# A nanobody against a bacterial GIY-YIG domain-containing protein

The target was a bacterial GIY-YIG domain-containing protein: MKKIHIQWDGPYSLEQIKSMNSGKDYGLYQAYGVHTVYGSNVLLYIGQATYQTFGVRIIQHTKWGYVQDENELKIYVGRFAGNEEVSDKEWNEQISVAEKLLIFTHSPALNSSNINTISNDIPLETHVYNWGNRRNLLPEVSVFRYLYNDNVHFPTYRIFGQEECE

The starting nanobody, numbered sequentially along its chain, was: QVQLVETGGGLVQPGGSLRLSCTASGFTVSDSSMYWVRQAPGKGLEWLSGIYTVGGVISYARSVKGRFTISRDNAKNTLYLQMNSLQPDDTAVYFCVKGEFNEKKRIVRFYWGQGTQVTVSS

Every structure and outcome here came from computation, and none from measurement.

## The CDR3 loop

We begin in the binder's CDR3, where the first variant combined F101L and R106I. It was predicted to bind more weakly than the starting design, our initial reference. Neither molecule could be placed reliably on the target, so there were no trustworthy contacts to explain the difference.

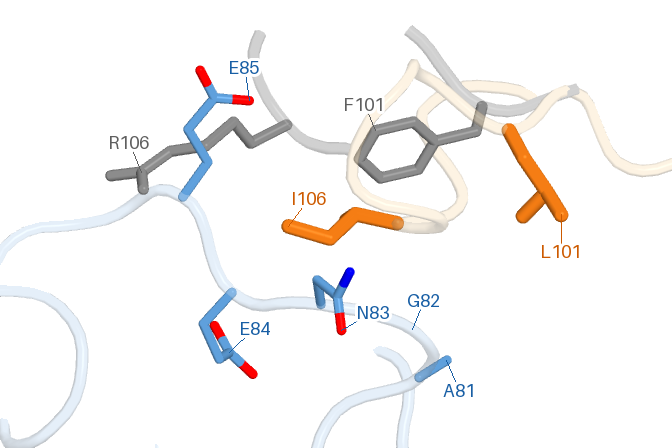
R106I and F101L near target A81 to E85, with the old binder laid onto the new pose, old side chains in gray, new ones in orange and target residues in blue. Only one of the repeated predictions is pictured each time, with dashes for its possible hydrogen bonds; the description keeps to bonds found in a majority of the models.

The next variant carried I107Y, and it was expected to reduce affinity. A branched aliphatic side chain had become a larger aromatic one, but the binding mode was uncertain both before and after. I107 stayed.

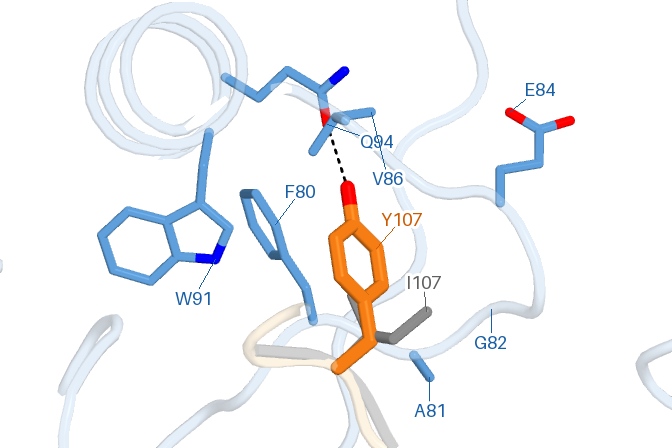
I107Y, shown with target F80, A81, G82 and W91.

R106G, tried alone, gave a predicted loss. Glycine removed a long, positively charged side chain and may have loosened the loop, although again there was no dependable pose against which to check that idea.

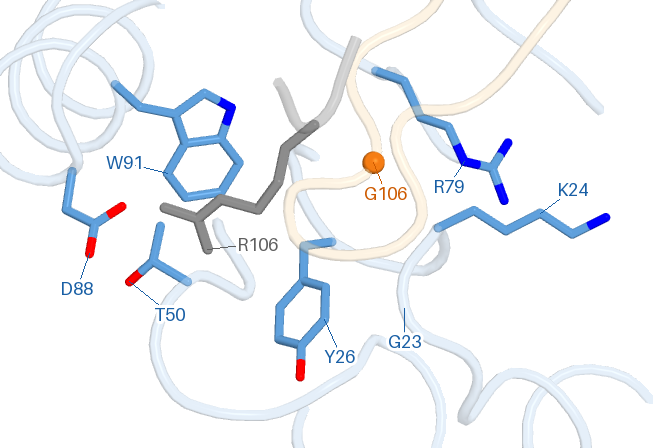
R106G among target residues including K24, Y26, D88 and W91.

Then came F101I together with R106K, and the modelled interface improved. Where the starting design had no settled placement, this variant had contacts we could read. The binder's I101 lay against K24 in a target loop, while its K106 rested on target Y26 and on the helix residue W91.

Both contacts made chemical sense, since the hydrocarbon stem of a lysine can pack against either an isoleucine or an aromatic ring. The mutations arrived together, however, so neither could take the credit alone. Both were carried forward in the new reference.

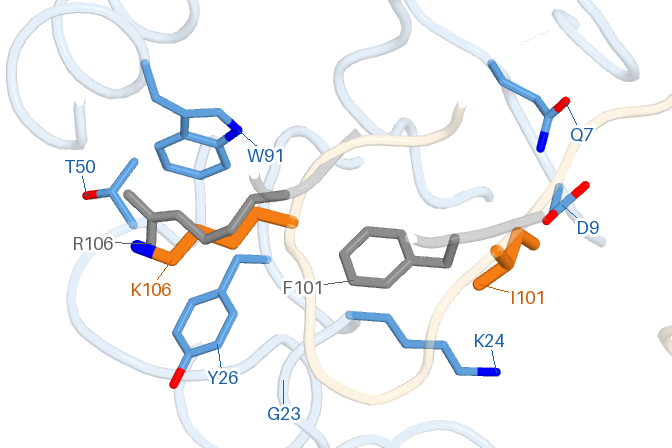
R106K and F101I, with target G23, K24, Y26 and W91 in view.

On that background, V108S was predicted to bind much more weakly. In the reference, the binder's V108 had nestled against target R79 and A81, while its backbone formed hydrogen bonds with the backbone of target F80 and G82. With serine, the complex could no longer be modelled with confidence.

Serine has the same backbone groups, so why should it matter? A plausible reading is that valine, which is nonpolar and favors an extended chain, both supplied packing and held the backbone in shape to pair with the end of the target's strand. V108 was retained.

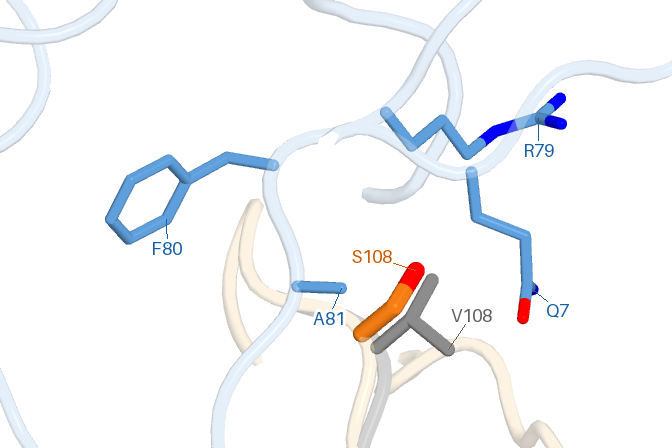
V108S beside target Q7, R79, F80 and A81.

## CDR3 and its neighbors in CDR1 and CDR2

The next variant paired Y35F in CDR1 with F110Y in CDR3, and the modelled interface deteriorated. The binder's Y35 had touched and hydrogen-bonded to Q7, on a target strand. Its F110 had sat against target Q7, A81 and W131, with a backbone hydrogen bond to N83.

The variant adopted a different pose. Both new rings contacted target W131, and Y110 also lay against target P139 and hydrogen-bonded to the backbone of N130 and P139. Removing one hydroxyl and adding another thus produced new contacts, but they apparently did not make up for the old arrangement. Neither mutation was kept.

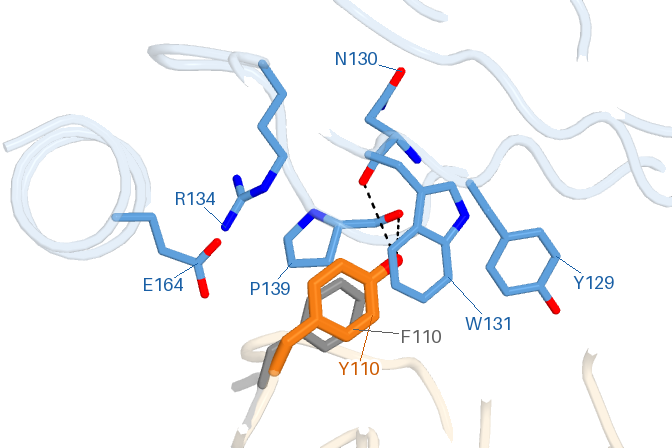
F110Y near target N130, W131 and P139, with the old binder laid onto the new pose.

K106I with I107L brought a large predicted loss. The binder's K106 had reached target Y26 and W91, and its I107 had fitted against target F80, A81, G82 and W91. The variant had no reliable placement. Both replacements were hydrophobic, which suggested that reach and shape mattered here beyond simple greasiness, though the two effects could not be separated.

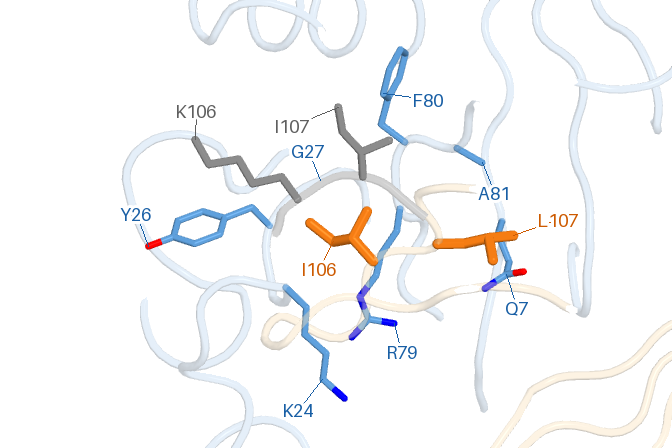
I107L and K106I overlaid on the earlier pose, near target Y26, R79, F80 and A81.

Another CDR3 pair, K104Y and F110V, was expected to reduce affinity sharply. The binder's K104 had only grazed target G23, whereas F110 had been well engaged with target Q7, A81 and W131. No convincing pose emerged after the change. Losing the large ring was the more obvious suspect, but the tyrosine at 104 could also have contributed.

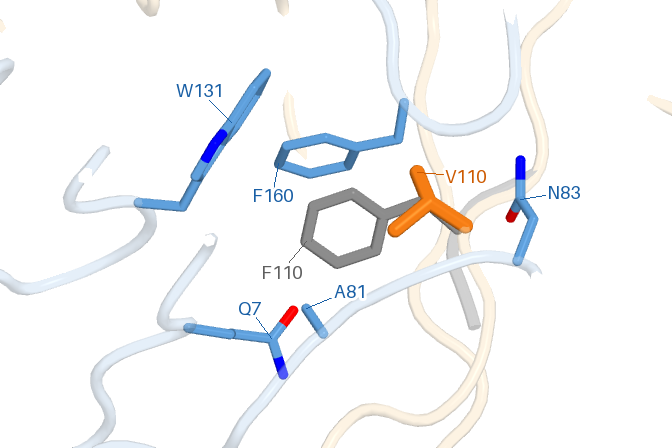
F110V overlaid on the earlier pose, with target Q7, A81, N83, W131 and F160.

With the single mutation E103Y, the modelled interface deteriorated severely. The binder's E103 had formed a salt bridge with target K24 and lain against it, while hydrogen-bonding to S22 and pairing its backbone with that of G23 and K24. The tyrosine variant could not be positioned reliably. A bulky neutral ring could not reproduce the charge pairing, and it may also have fitted this target loop poorly.

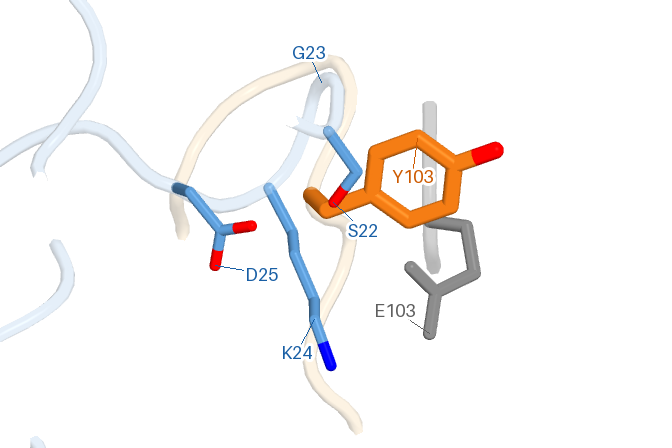
E103Y overlaid on the earlier pose, alongside target S22, G23, K24 and D25.

E103L was then combined with S59F in CDR2, and this variant was predicted to bind far more weakly. The binder's S59 had made only glancing contact with target N133, and the new complex was too uncertain to read. Leucine, like tyrosine, removed the negative charge facing target K24, so both results fitted a preference for glutamate at 103. Here, though, the added bulk at 59 could have shared the blame. The reference was unchanged.

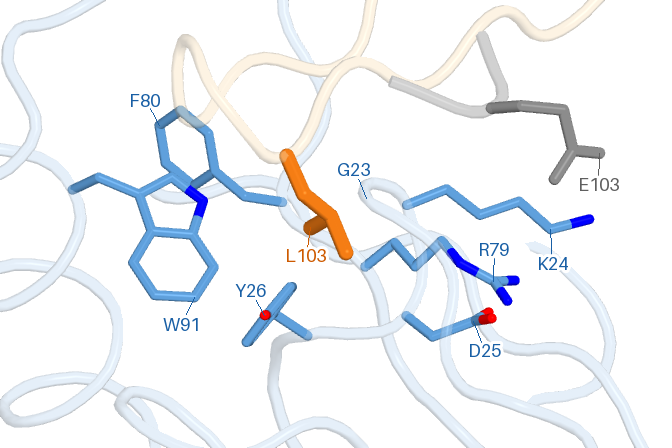
E103L overlaid on the earlier pose, near target G23, K24, D25 and Y26.

## The surface around target Q7

Back in CDR1, Y35V on its own produced a large predicted loss. The binder's tyrosine had offered target Q7 both a ring to lean on and a hydrogen bond, and with valine there was no longer a well-defined complex. The short, nonpolar side chain presumably could not reach the strand, and it had no hydroxyl to offer.

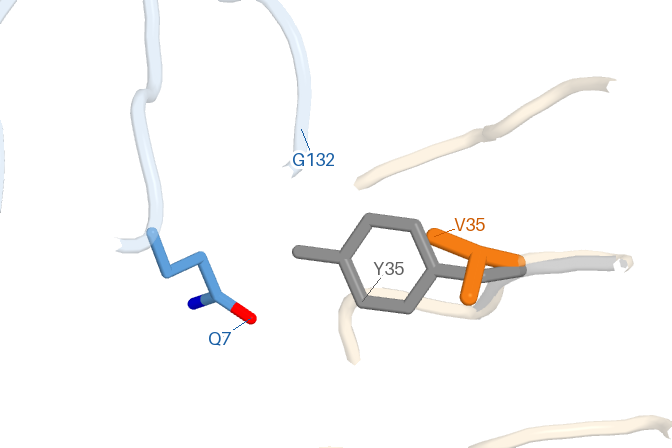
Y35V overlaid on the earlier pose, with target Q7 and G132.

A variant with two leucines, Y35L and F110L, was expected to reduce affinity greatly. It replaced both binder rings that had met target Q7, one of which had also contacted A81 and W131, and its binding mode was unresolved. Leucine preserved hydrophobic character but not a flat aromatic face, which may have mattered at either position or at both.

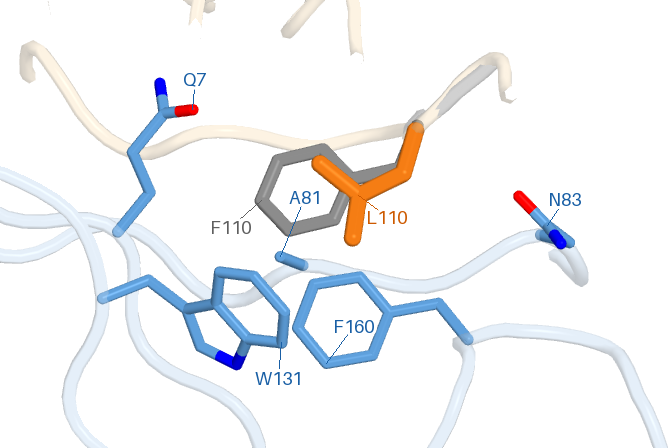
F110L overlaid on the earlier pose, among target Q7, A81, N83, W131 and F160.

What about a different ring at 110? F110H, with Y35 left in place, was predicted to bind much more weakly. The phenylalanine's contacts with target Q7, A81 and W131 gave way to a model with no dependable pose. Histidine is smaller and more polar, so this isolated change pointed to a preference for a large, nonpolar ring. That reading also fitted the paired variants carrying tyrosine, valine or leucine here. Y35 and F110 both stayed.

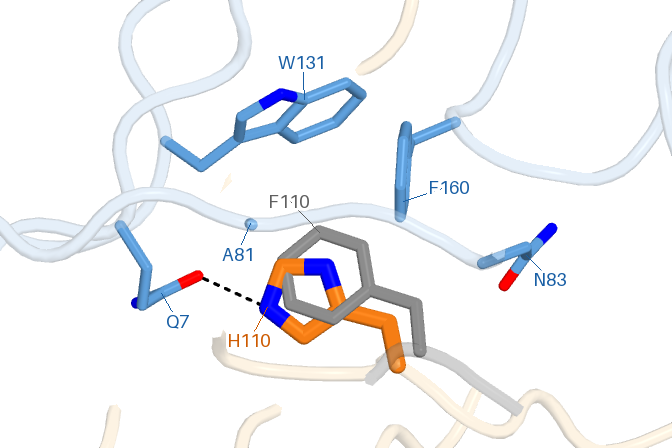
F110H, shown with target Q7, A81, N83, W131 and F160.

## CDR3 near target E85

The next variant carried K105T in CDR3, and it gave a large predicted gain. The binder's K105 had only brushed target G23, K24 and E85, and the threonine made similarly light contact with E85 and W91. Those local contacts did little to explain the result.

The pose, however, had shifted. The binder's Y35 gave up its hydrogen bond to target Q7 and settled against D9. In CDR2, Y52 gained packing against target G10 and a hydrogen bond to its backbone. Meanwhile, the binder's E103 lost its hydrogen bond to target S22 and its backbone pairing with G23.

One possibility is that a shorter, uncharged side chain near target K24 let the nanobody seat itself differently, to the benefit of CDR1 and CDR2. On that reading, a residue with little contact of its own influenced the whole interface. K105T was carried forward, and this variant became the reference.

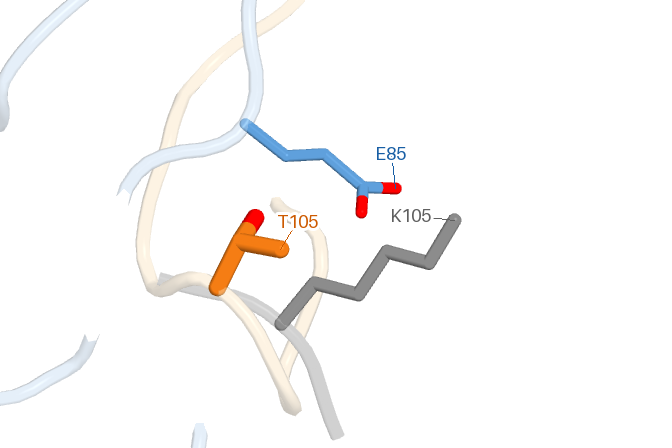
K105T beside target E85, with the old binder laid onto the new pose.

## CDR2 and the surface around target Y12

In CDR2, V54W was expected to reduce affinity substantially. The binder's valine had tucked against target Y12, M20 and the helix residue Q16. Tryptophan kept contact with Y12 and M20 but not with Q16.

Contacts also appeared elsewhere: the binder's Q39 hydrogen-bonded to target R158, and its W112 met target Y157 and G161. These additions did not rescue the variant. The patch at Y12 probably suited a compact hydrophobic group better than a broad indole ring, and V54 remained.

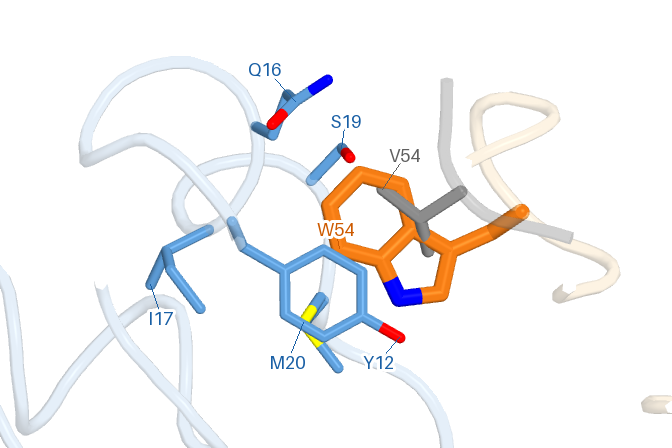
V54W with target Y12, Q16, I17, S19 and M20.

Nearby, Y52N made the modelled interface deteriorate markedly. The binder's tyrosine had stretched across target D9, G10 and Y12 and hydrogen-bonded to the G10 backbone. Asparagine formed hydrogen bonds to D9 and Y12, but its packing was confined to D9.

Elsewhere, the binder's Y35 lost both its packing and its hydrogen bond with target D9, and V54 lost touch with target Q16. In exchange, the binder's S59 met target N133, T105 hydrogen-bonded to target E85, and the K106 backbone bonded to target W91. The new polar contacts seemed a poor substitute for a ring that covered the loop and may have helped position its neighbors. Y52 was retained.

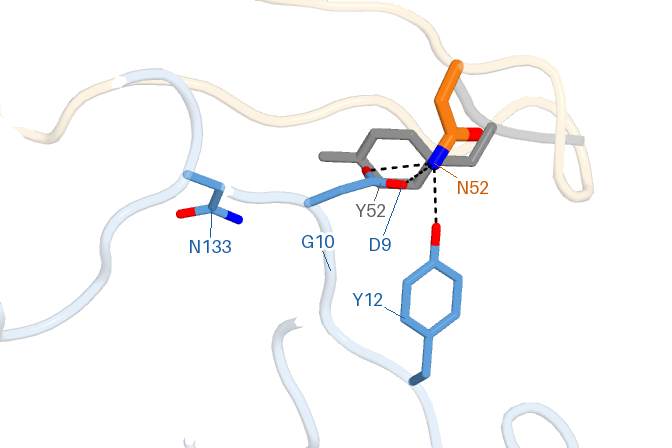
Y52N among target D9, G10, Y12 and N133.

## The interface as a whole

The best design overall carried F101I, K105T and R106K: QVQLVETGGGLVQPGGSLRLSCTASGFTVSDSSMYWVRQAPGKGLEWLSGIYTVGGVISYARSVKGRFTISRDNAKNTLYLQMNSLQPDDTAVYFCVKGEINEKTKIVRFYWGQGTQVTVSS

It was predicted to bind far more tightly than the starting design, and its interface was modelled with confidence.

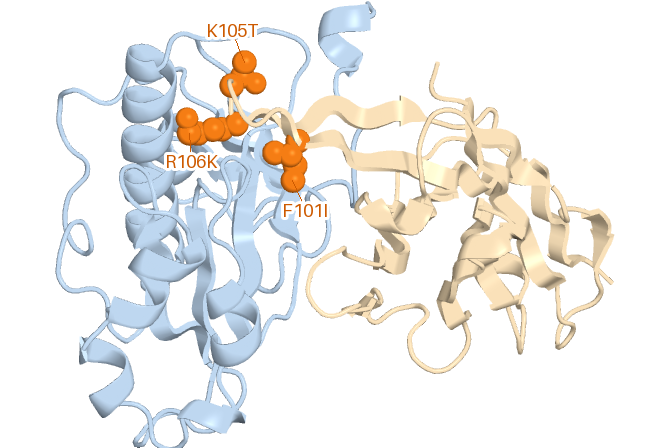
The whole final complex, with the target in pale blue, the binder in pale orange and the side chains that differ from the start as orange spheres.

So what did this target want from a binder? In CDR3, the predictions favored branched hydrophobic residues, I107 and V108, along target R79 to G82, with the V108 backbone paired to the target's. They favored phenylalanine at 110, which ended up against target Q7, A81 and F160. I101 and K106 were supported as a pair, with the isoleucine on target K24 and R79 and the long lysine on target Y26 and W91. Threonine was preferred to lysine at 105. Glutamate was preferred at 103, although it was tested only before the pose shifted, and in the final model it simply rested against target G23 and K24.

In CDR1 and CDR2, the predictions favored tyrosines at 35 and 52, combining packing with hydrogen bonds around target D9 and G10, and a compact valine at 54. The binder's V57 lay on target P11 and Y12, and its S59 hydrogen-bonded to the target's G10 backbone. From the framework, L45 met target I159 and W47 met target G132 and N133. None of those last positions was tested on its own.

The changes to avoid, by these predictions, were shrinking the aromatic residues at 35, 52 or 110, putting a polar side chain at 108 or 110, replacing the acid at 103 with a hydrophobic group, and adding bulk at 54.